# A minibinder against a DUF211 domain-containing protein

The binder covered a surface built mainly from β-strands, together with the adjoining loops and the end of a helix, on a DUF211 domain-containing protein from Thermoproteaceae. Alanine, proline, valine and glycine residues formed a nonpolar patch there, bordered by a cluster of acidic side chains with an arginine nearby, and by a loop bearing a glutamate.

Target sequence: MSGGDEPLLRRVVLDVDAPSELEIIKLANELGRIKGVAAVYVKVEETDVGVLGLRIVMEGSIDFNEIRRVIEVNGAVIRSIDEVSVGEYILKG

Starting minibinder, 86 residues: GTKAEQERDRKLLVEYKKKAKELFKEVIETGEERELVVPAEFVNFLNVAFARSAERNGVKVEVREEPEKDEKGRPTVRLRITLKKQ

Predicted structure:
Amino acid sequence: MSGGDEPLLRRVVLDVDAPSELEIIKLANELGRIKGVAAVYVKVEETDVGVLGLRIVMEGSIDFNEIRRVIEVNGAVIRSIDEVSVGEYILKG
Amino acid sequence: GTKAEQERDRKLLVEYKKKAKELFKEVIETGEERELVVPAEFVNFLNVAFARSAERNGVKVEVREEPEKDEKGRPTVRLRITLKKQ
């Protein structure tokens, strides 16, 4: 590939819907095992009947496709990508 | 993608999750096969919910998937859920 690889994410913030049966500790651990992940934060922001609204924050040097794969394998749906940082430093917007 | 569209999609997901939860209870209580037609994009979400619920109830379930389309041509799946003999 002639230097045009997709950039790795330094930080990402996701809004995610998950089945209430999902163990969020398991999800957080699986996300943490993705290559290049330094930290994972998962917070339940809201609950509805049978659905958890999660805020997921990840930092590291991470291939987003791996994040998507792990989230979707766990039955969760990414509603939005709310914040993204690439490059060596994280800017506070 | 707008916030309004995302909220509508979430409410639809909640609606189908409610239907799926009630369907699962019927399968457990009666031992009879039940079915539900869902948007294809919700299948993985619901299958995880079914698998976790089966585990918590100490049962095994079989979920059969039949791809279909709604009247607007959007992909749906007919899910058929039954208790699996041990």

Nothing was measured in a lab: every structure and every outcome here was computed. Each trial made one or two replacements in the incumbent, the best design up to that point, and was judged against it.

The starting binder met the target with two helices. From helix 1, R10 formed salt bridges with target D17 and E46, L13 and V14 lay against target V51, and K17 reached target S20, E21 and G50. From helix 2, N44 hydrogen-bonded to the backbone of target E72, F45 and V48 covered the nonpolar patch around target P19, and R52 reached target E21.

## The nonpolar patch and its borders

Trial 1. When A49->V was modeled, the complex with the target was greatly stabilized. On helix 2, alanine had only grazed target P19 and E21, and valine did the same. Binder K18 lost its packing against target V49, and binder V48 its packing against target G75. The larger nonpolar side chain may have filled space at the rim or helped seat the helix, but the contacts did not explain so large a gain. The variant became the incumbent.

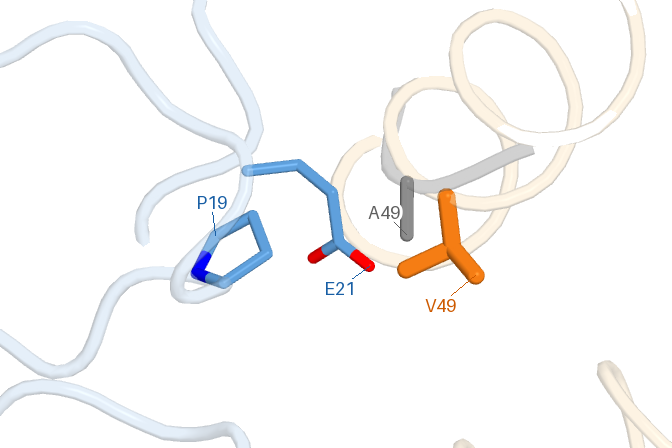
Binder A49->V beside target P19 and E21, with the old side chain in gray, the new one in orange and target residues in blue. Each close-up shows one of several predicted models, with close polar atoms joined by dashes; the text counts only contacts that most of the models share.

Trial 2. Predicted affinity following Q6->N and F45->L fell far below the incumbent's. Q6, on helix 1, had only brushed target R79 and S80, whereas F45, on helix 2, had rested on target A18, P19 and V51. The variant could not be placed reliably on the target. Leucine is hydrophobic but lacks the broad face of an aromatic ring, which made it the likelier cause, although this trial did not separate the replacements. Neither was kept.

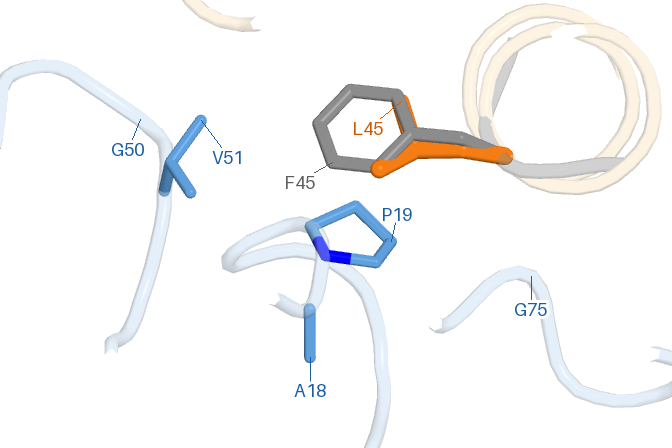
Binder F45->L with target A18, P19, G50, V51 and G75.

Trial 3. The call for K11->N was that predicted binding stayed about flat. The lysine on helix 1 had formed a salt bridge with target D48, while asparagine made no lasting contact. Binder Q6 gained a backbone hydrogen bond with target R79. The salt bridge apparently contributed little, as is common for ion pairs exposed to water, or else the new bond offset its loss. The incumbent kept K11.

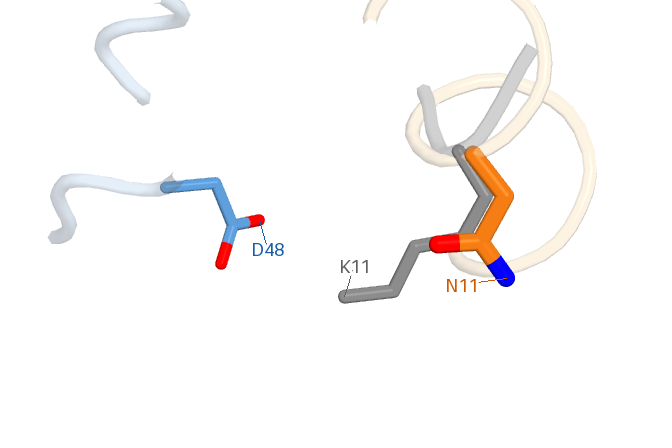
Binder K11->N beside target D48.

Trial 4. Binding to the target after F45->S was predicted to be sharply reduced. Phenylalanine had covered target A18, P19 and V51, and with serine no dependable arrangement of the complex emerged. This replacement came alone, so the loss belonged to position 45. A small polar side chain presumably could not bury the nonpolar surface that the ring had shielded from water. F45 stayed.

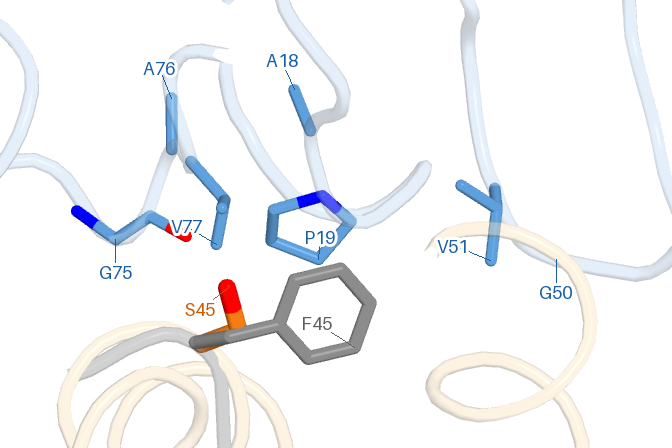
Binder F45->S, laid onto the earlier design's pose, among target A18, P19, V51, G75 and V77.

## The glutamate loop and the periphery

Trial 5. The K17->H variant gained predicted affinity. On helix 1, lysine had made a salt bridge with target E21 and hydrogen bonds to target S20 and the backbone of G50. Histidine gave these up, stayed against G50, and both hydrogen-bonded to E21 and packed against it. Target E21 also acquired a salt bridge from binder K21 and packing from binder V48 and V49. The compact polar ring seemed to let the binder close around the glutamate while another lysine supplied the countercharge. H17 was carried forward.

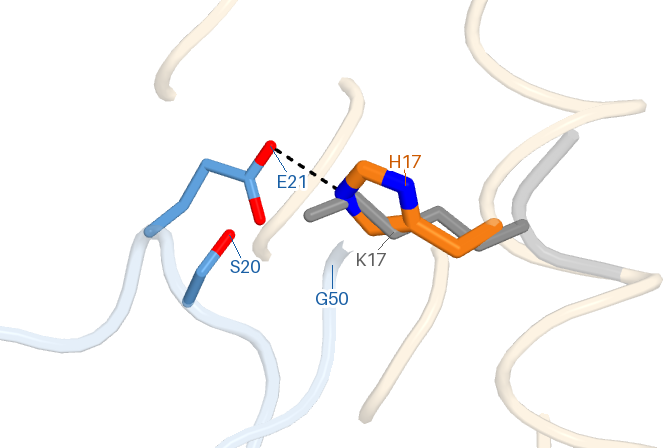
Binder K17->H with target S20, E21 and G50.

Trial 6. Modeling E41->K gave a more stable complex. This helix 2 position made only glancing contact with target V77 before and after, although binder R52 gained a hydrogen bond to the backbone of target E21. Trading a negative charge for a positive one may have suited the acidic target surface at longer range, but no direct contact of the lysine accounted for the gain. K41 joined the incumbent.

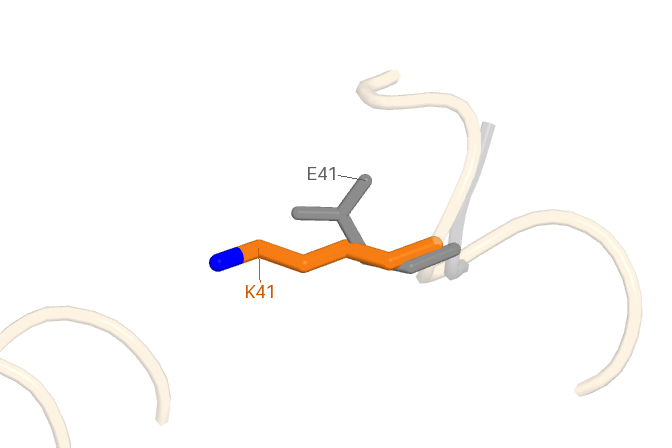
Binder E41->K, with no target residue near enough to be drawn.

Trial 7. With G1->S and R52->V together, computed affinity increased over the incumbent's. At the binder's N terminus, glycine had made no steady contact, while serine hydrogen-bonded to the backbone of target R79. On helix 2, arginine had lain against target E21 and E23, with a hydrogen bond to the backbone of the former and a salt bridge to the latter. Valine retained only the packing against E21. The gain could have come from the new terminal bond, from having a less flexible side chain at 52, or from both. Both replacements were carried forward.

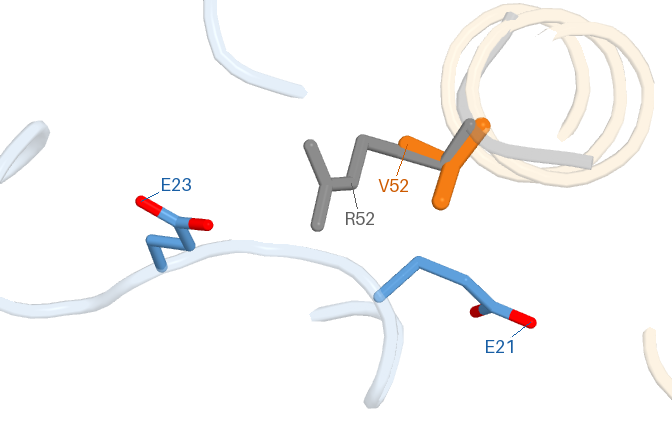
Binder R52->V beside target E21 and E23.

## The helix faces over target P19 and V51

Trial 8. For V48->D, the prediction was that binding went steeply down. The helix 2 valine had sat against target P19, and aspartate sat there too, so the likely explanation lay in the chemistry of that contact. A carboxylate pressed against a proline ring gives up water without receiving a hydrogen bond, and it also brings negative charge toward an acidic target. The incumbent kept V48.

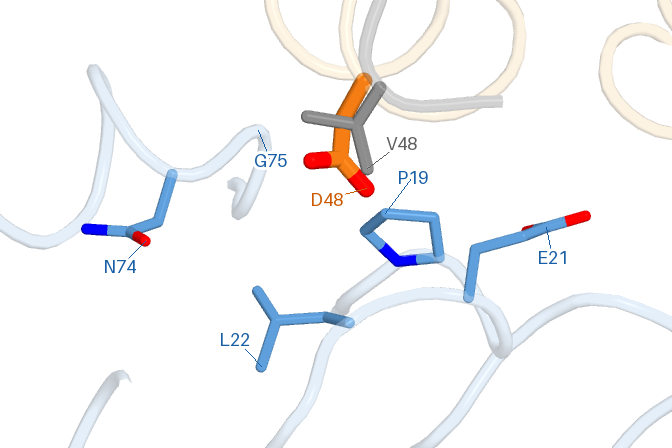
Binder V48->D with target P19, E21, L22, N74 and G75.

Trial 9. The V14->W variant lost predicted affinity. Tryptophan on helix 1 touched the same target residues as valine, D48 and V51. Nearby, binder R10 lost its packing against target V51 and gained packing against target R79, which also formed a salt bridge with binder E7. The bulky indole found no new partner and may have crowded R10 out of its preferred position. V14 was retained.

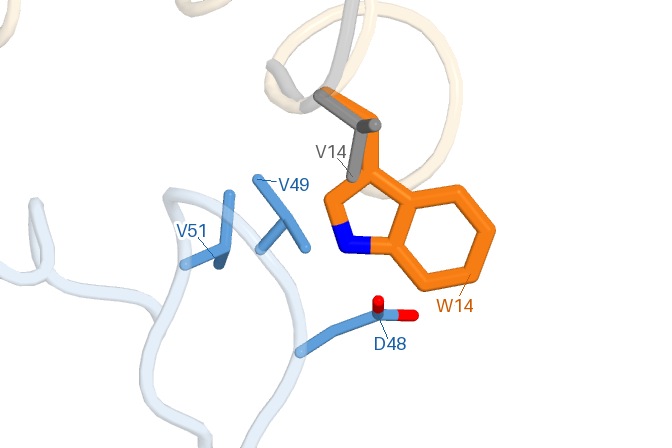
Binder V14->W with target D48, V49 and V51.

Trial 10. Binding after H17->L and V52->R was expected to be much weaker. Leucine still lay against target G50 but lost histidine's hydrogen bond and packing with target E21. Arginine, back at 52, packed against E21 as valine had, without its earlier polar bonds. Binder K21 lost its salt bridge to E21, and binder V14 came away from target D48 and V51. New contacts from binder Q6 to target S80 and from binder F45 to target G75 and V77 did not compensate. Depriving the glutamate of polar partners was a plausible cause, though neither replacement was isolated. Both were dropped.

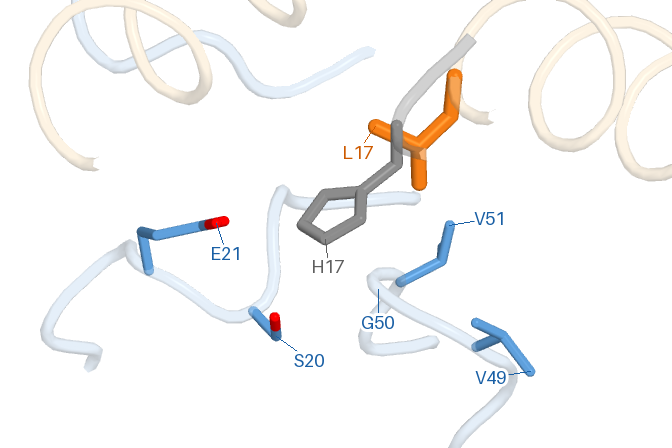
Binder H17->L with target S20, E21, V49, G50 and V51.

## The charged strands and the adjoining patch

Trial 11. When R10->K and L13->I were modeled, the complex was strongly destabilized. On helix 1, arginine had formed salt bridges with target D17, E46 and D48 and packed against D17, E46 and V51. Lysine kept only the bridge to E46 and remained near the like charge of target R79. At 13, leucine's contact with target D17 gave way to isoleucine's with target V51 and V77. Binder S1 lost its bond to R79, while binder H17 gained one to the backbone of target G50. Arginine's broad guanidinium group can span neighboring carboxylates more readily than lysine's amine, which may explain part of the joint loss. The incumbent stood.

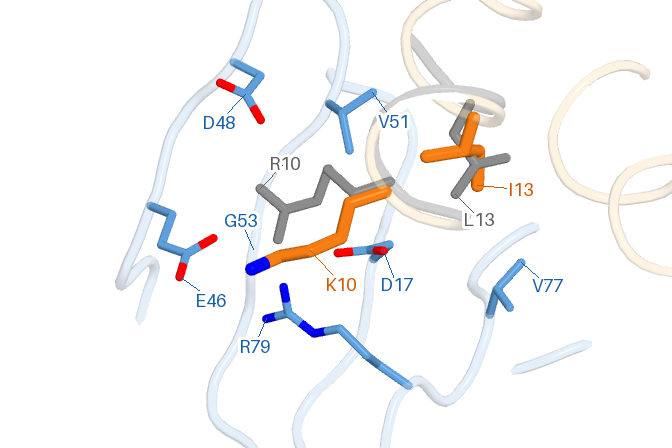
Binder R10->K and L13->I with target D17, E46, D48, V51, V77 and R79.

Trial 12. Predicted affinity following H17->N and F45->H decreased greatly. Asparagine packed against target G50 and bonded to its backbone but did not engage target E21. Histidine at 45 stayed on target P19 and bonded to the backbone of target G75, leaving target A18 and V51. Along helix 1, L13 shifted from target D17 to V51, V14 reached target V49, and E7 paired with target R79, while binder S1 lost its bond to that arginine. The new polar bonds seemed a poor exchange for nonpolar coverage and the hold on E21, though each replacement's share was unknown. Neither was kept.

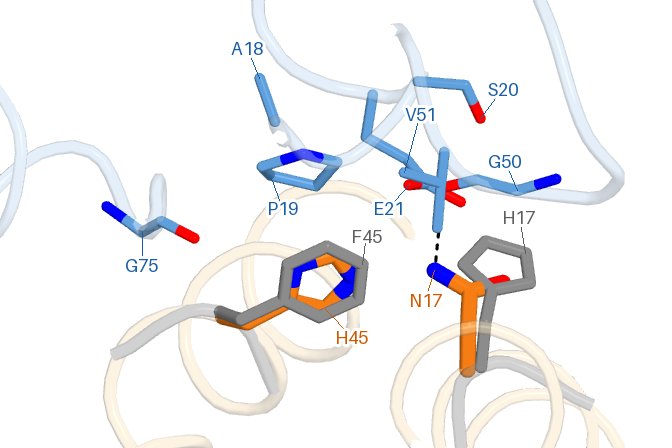
Binder F45->H and H17->N with target A18, P19, E21, G50, V51 and G75.

Trial 13. The call for L13->K with F45->Y was a large drop in predicted binding. Leucine had packed against target D17, whereas lysine only skimmed D17, V51 and V77 and formed no salt bridge. Tyrosine kept target P19 but exchanged A18 and V51 for G50, hydrogen-bonding to its backbone. Binder R10 lost its packing against target D17, binder S1 lost its bond to target R79, and binder V14 traded target D48 for V49. The hydroxyl may have drawn the ring off the patch, and the lysine may have disturbed its neighbor R10. The pair was not carried forward.

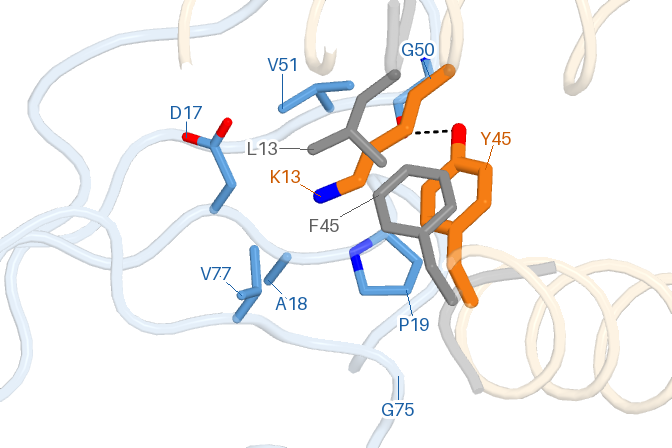
Binder F45->Y and L13->K with target D17, A18, P19, G50, V51 and V77.

Trial 14. Computed binding after R10->F and V49->R was severely reduced. Binder R10 had engaged target D17, E46 and D48, and binder V49 had rested against target E21. The variant yielded no trustworthy placement, so its contacts could not be read. Phenylalanine cannot form salt bridges, and arginine may have been too long for a site that had held alanine and valine. Either could have been responsible, and the incumbent was unchanged.

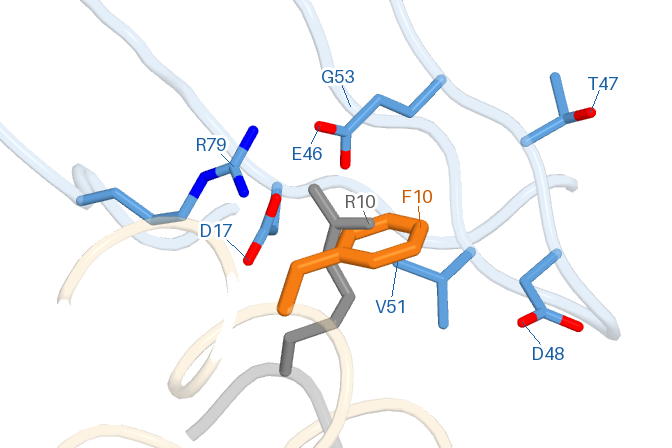
Binder R10->F with target D17, E46, D48, V51 and R79.

Trial 15. The Q6->W variant lost affinity in the prediction. Glutamine, early in helix 1, had both packed against target R79 and hydrogen-bonded to it. Tryptophan preserved only the packing, which suggested that this polar edge was better served by a hydrogen-bond partner than by added bulk. Q6 stayed.

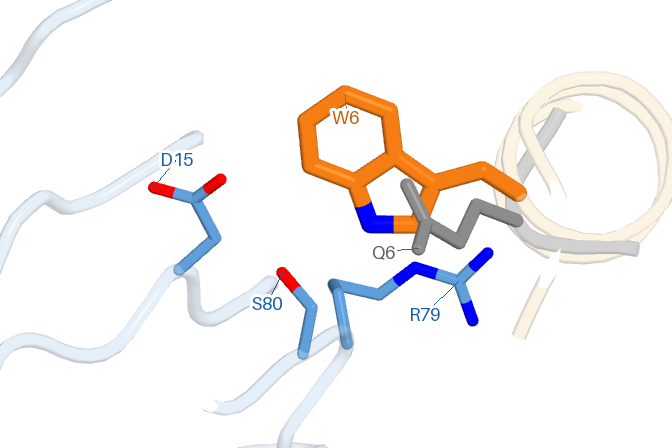
Binder Q6->W with target D15, R79 and S80.

Trial 16. When R10->D and N44->D were modeled, the complex was heavily destabilized. R10 had bridged the target's acidic cluster, and N44, on helix 2, had packed against target E72 and bonded to its backbone. No reliable binding geometry was found for the variant. Aspartate at 10 would probably repel target D17, E46 and D48, while at 44 it would lack asparagine's hydrogen-bond donor and add charge beside E72. These effects were not separated, and neither replacement was kept.

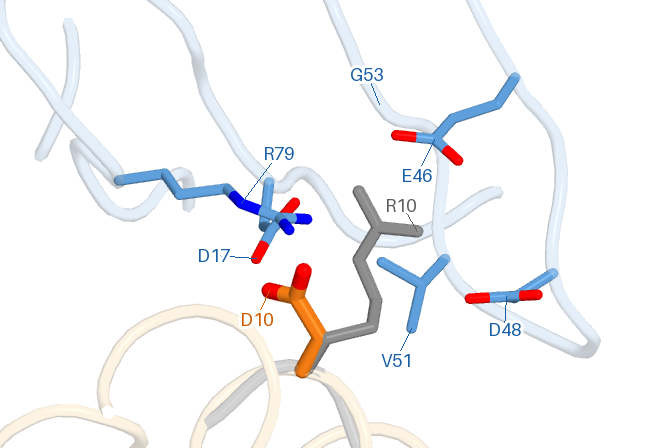
Binder R10->D, laid onto the earlier design's pose, with target D17, E46, D48 and R79.

## The whole interface

The best design overall was the incumbent from trial 7, carrying G1->S, K17->H, E41->K, A49->V and R52->V. Its interface was modeled with confidence, and its predicted binding was far better than that of the start.

Final sequence: STKAEQERDRKLLVEYHKKAKELFKEVIETGEERELVVPAKFVNFLNVVFAVSAERNGVKVEVREEPEKDEKGRPTVRLRITLKKQ

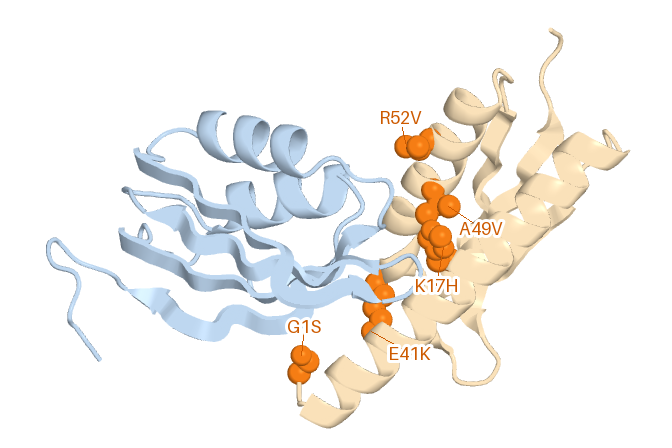
The final complex, with the target in pale blue, the binder in pale orange and the side chains that differ from the start as orange spheres.

The predictions favored a binder anchored by phenylalanine at 45, over target A18, P19 and V51, and by arginine at 10, among target D17, E46 and D48. The evidence for R10, as for L13 and N44, came only from paired replacements. Compact nonpolar side chains suited the surrounding binder positions, with valine preferred at 14, 48 and 49. Target E21 was best served by histidine at 17, supported by binder K21. At the edges, the predictions favored glutamine at 6, lysine over glutamate at 41, and S1 and V52 as a pair, while K11 appeared dispensable.

The clearest things to avoid were serine at 45, negative charge at 48, and tryptophan at 6 or 14. Even the conservative substitutes, lysine at 10 and leucine or tyrosine at 45, appeared only in paired variants that were predicted to bind far more weakly.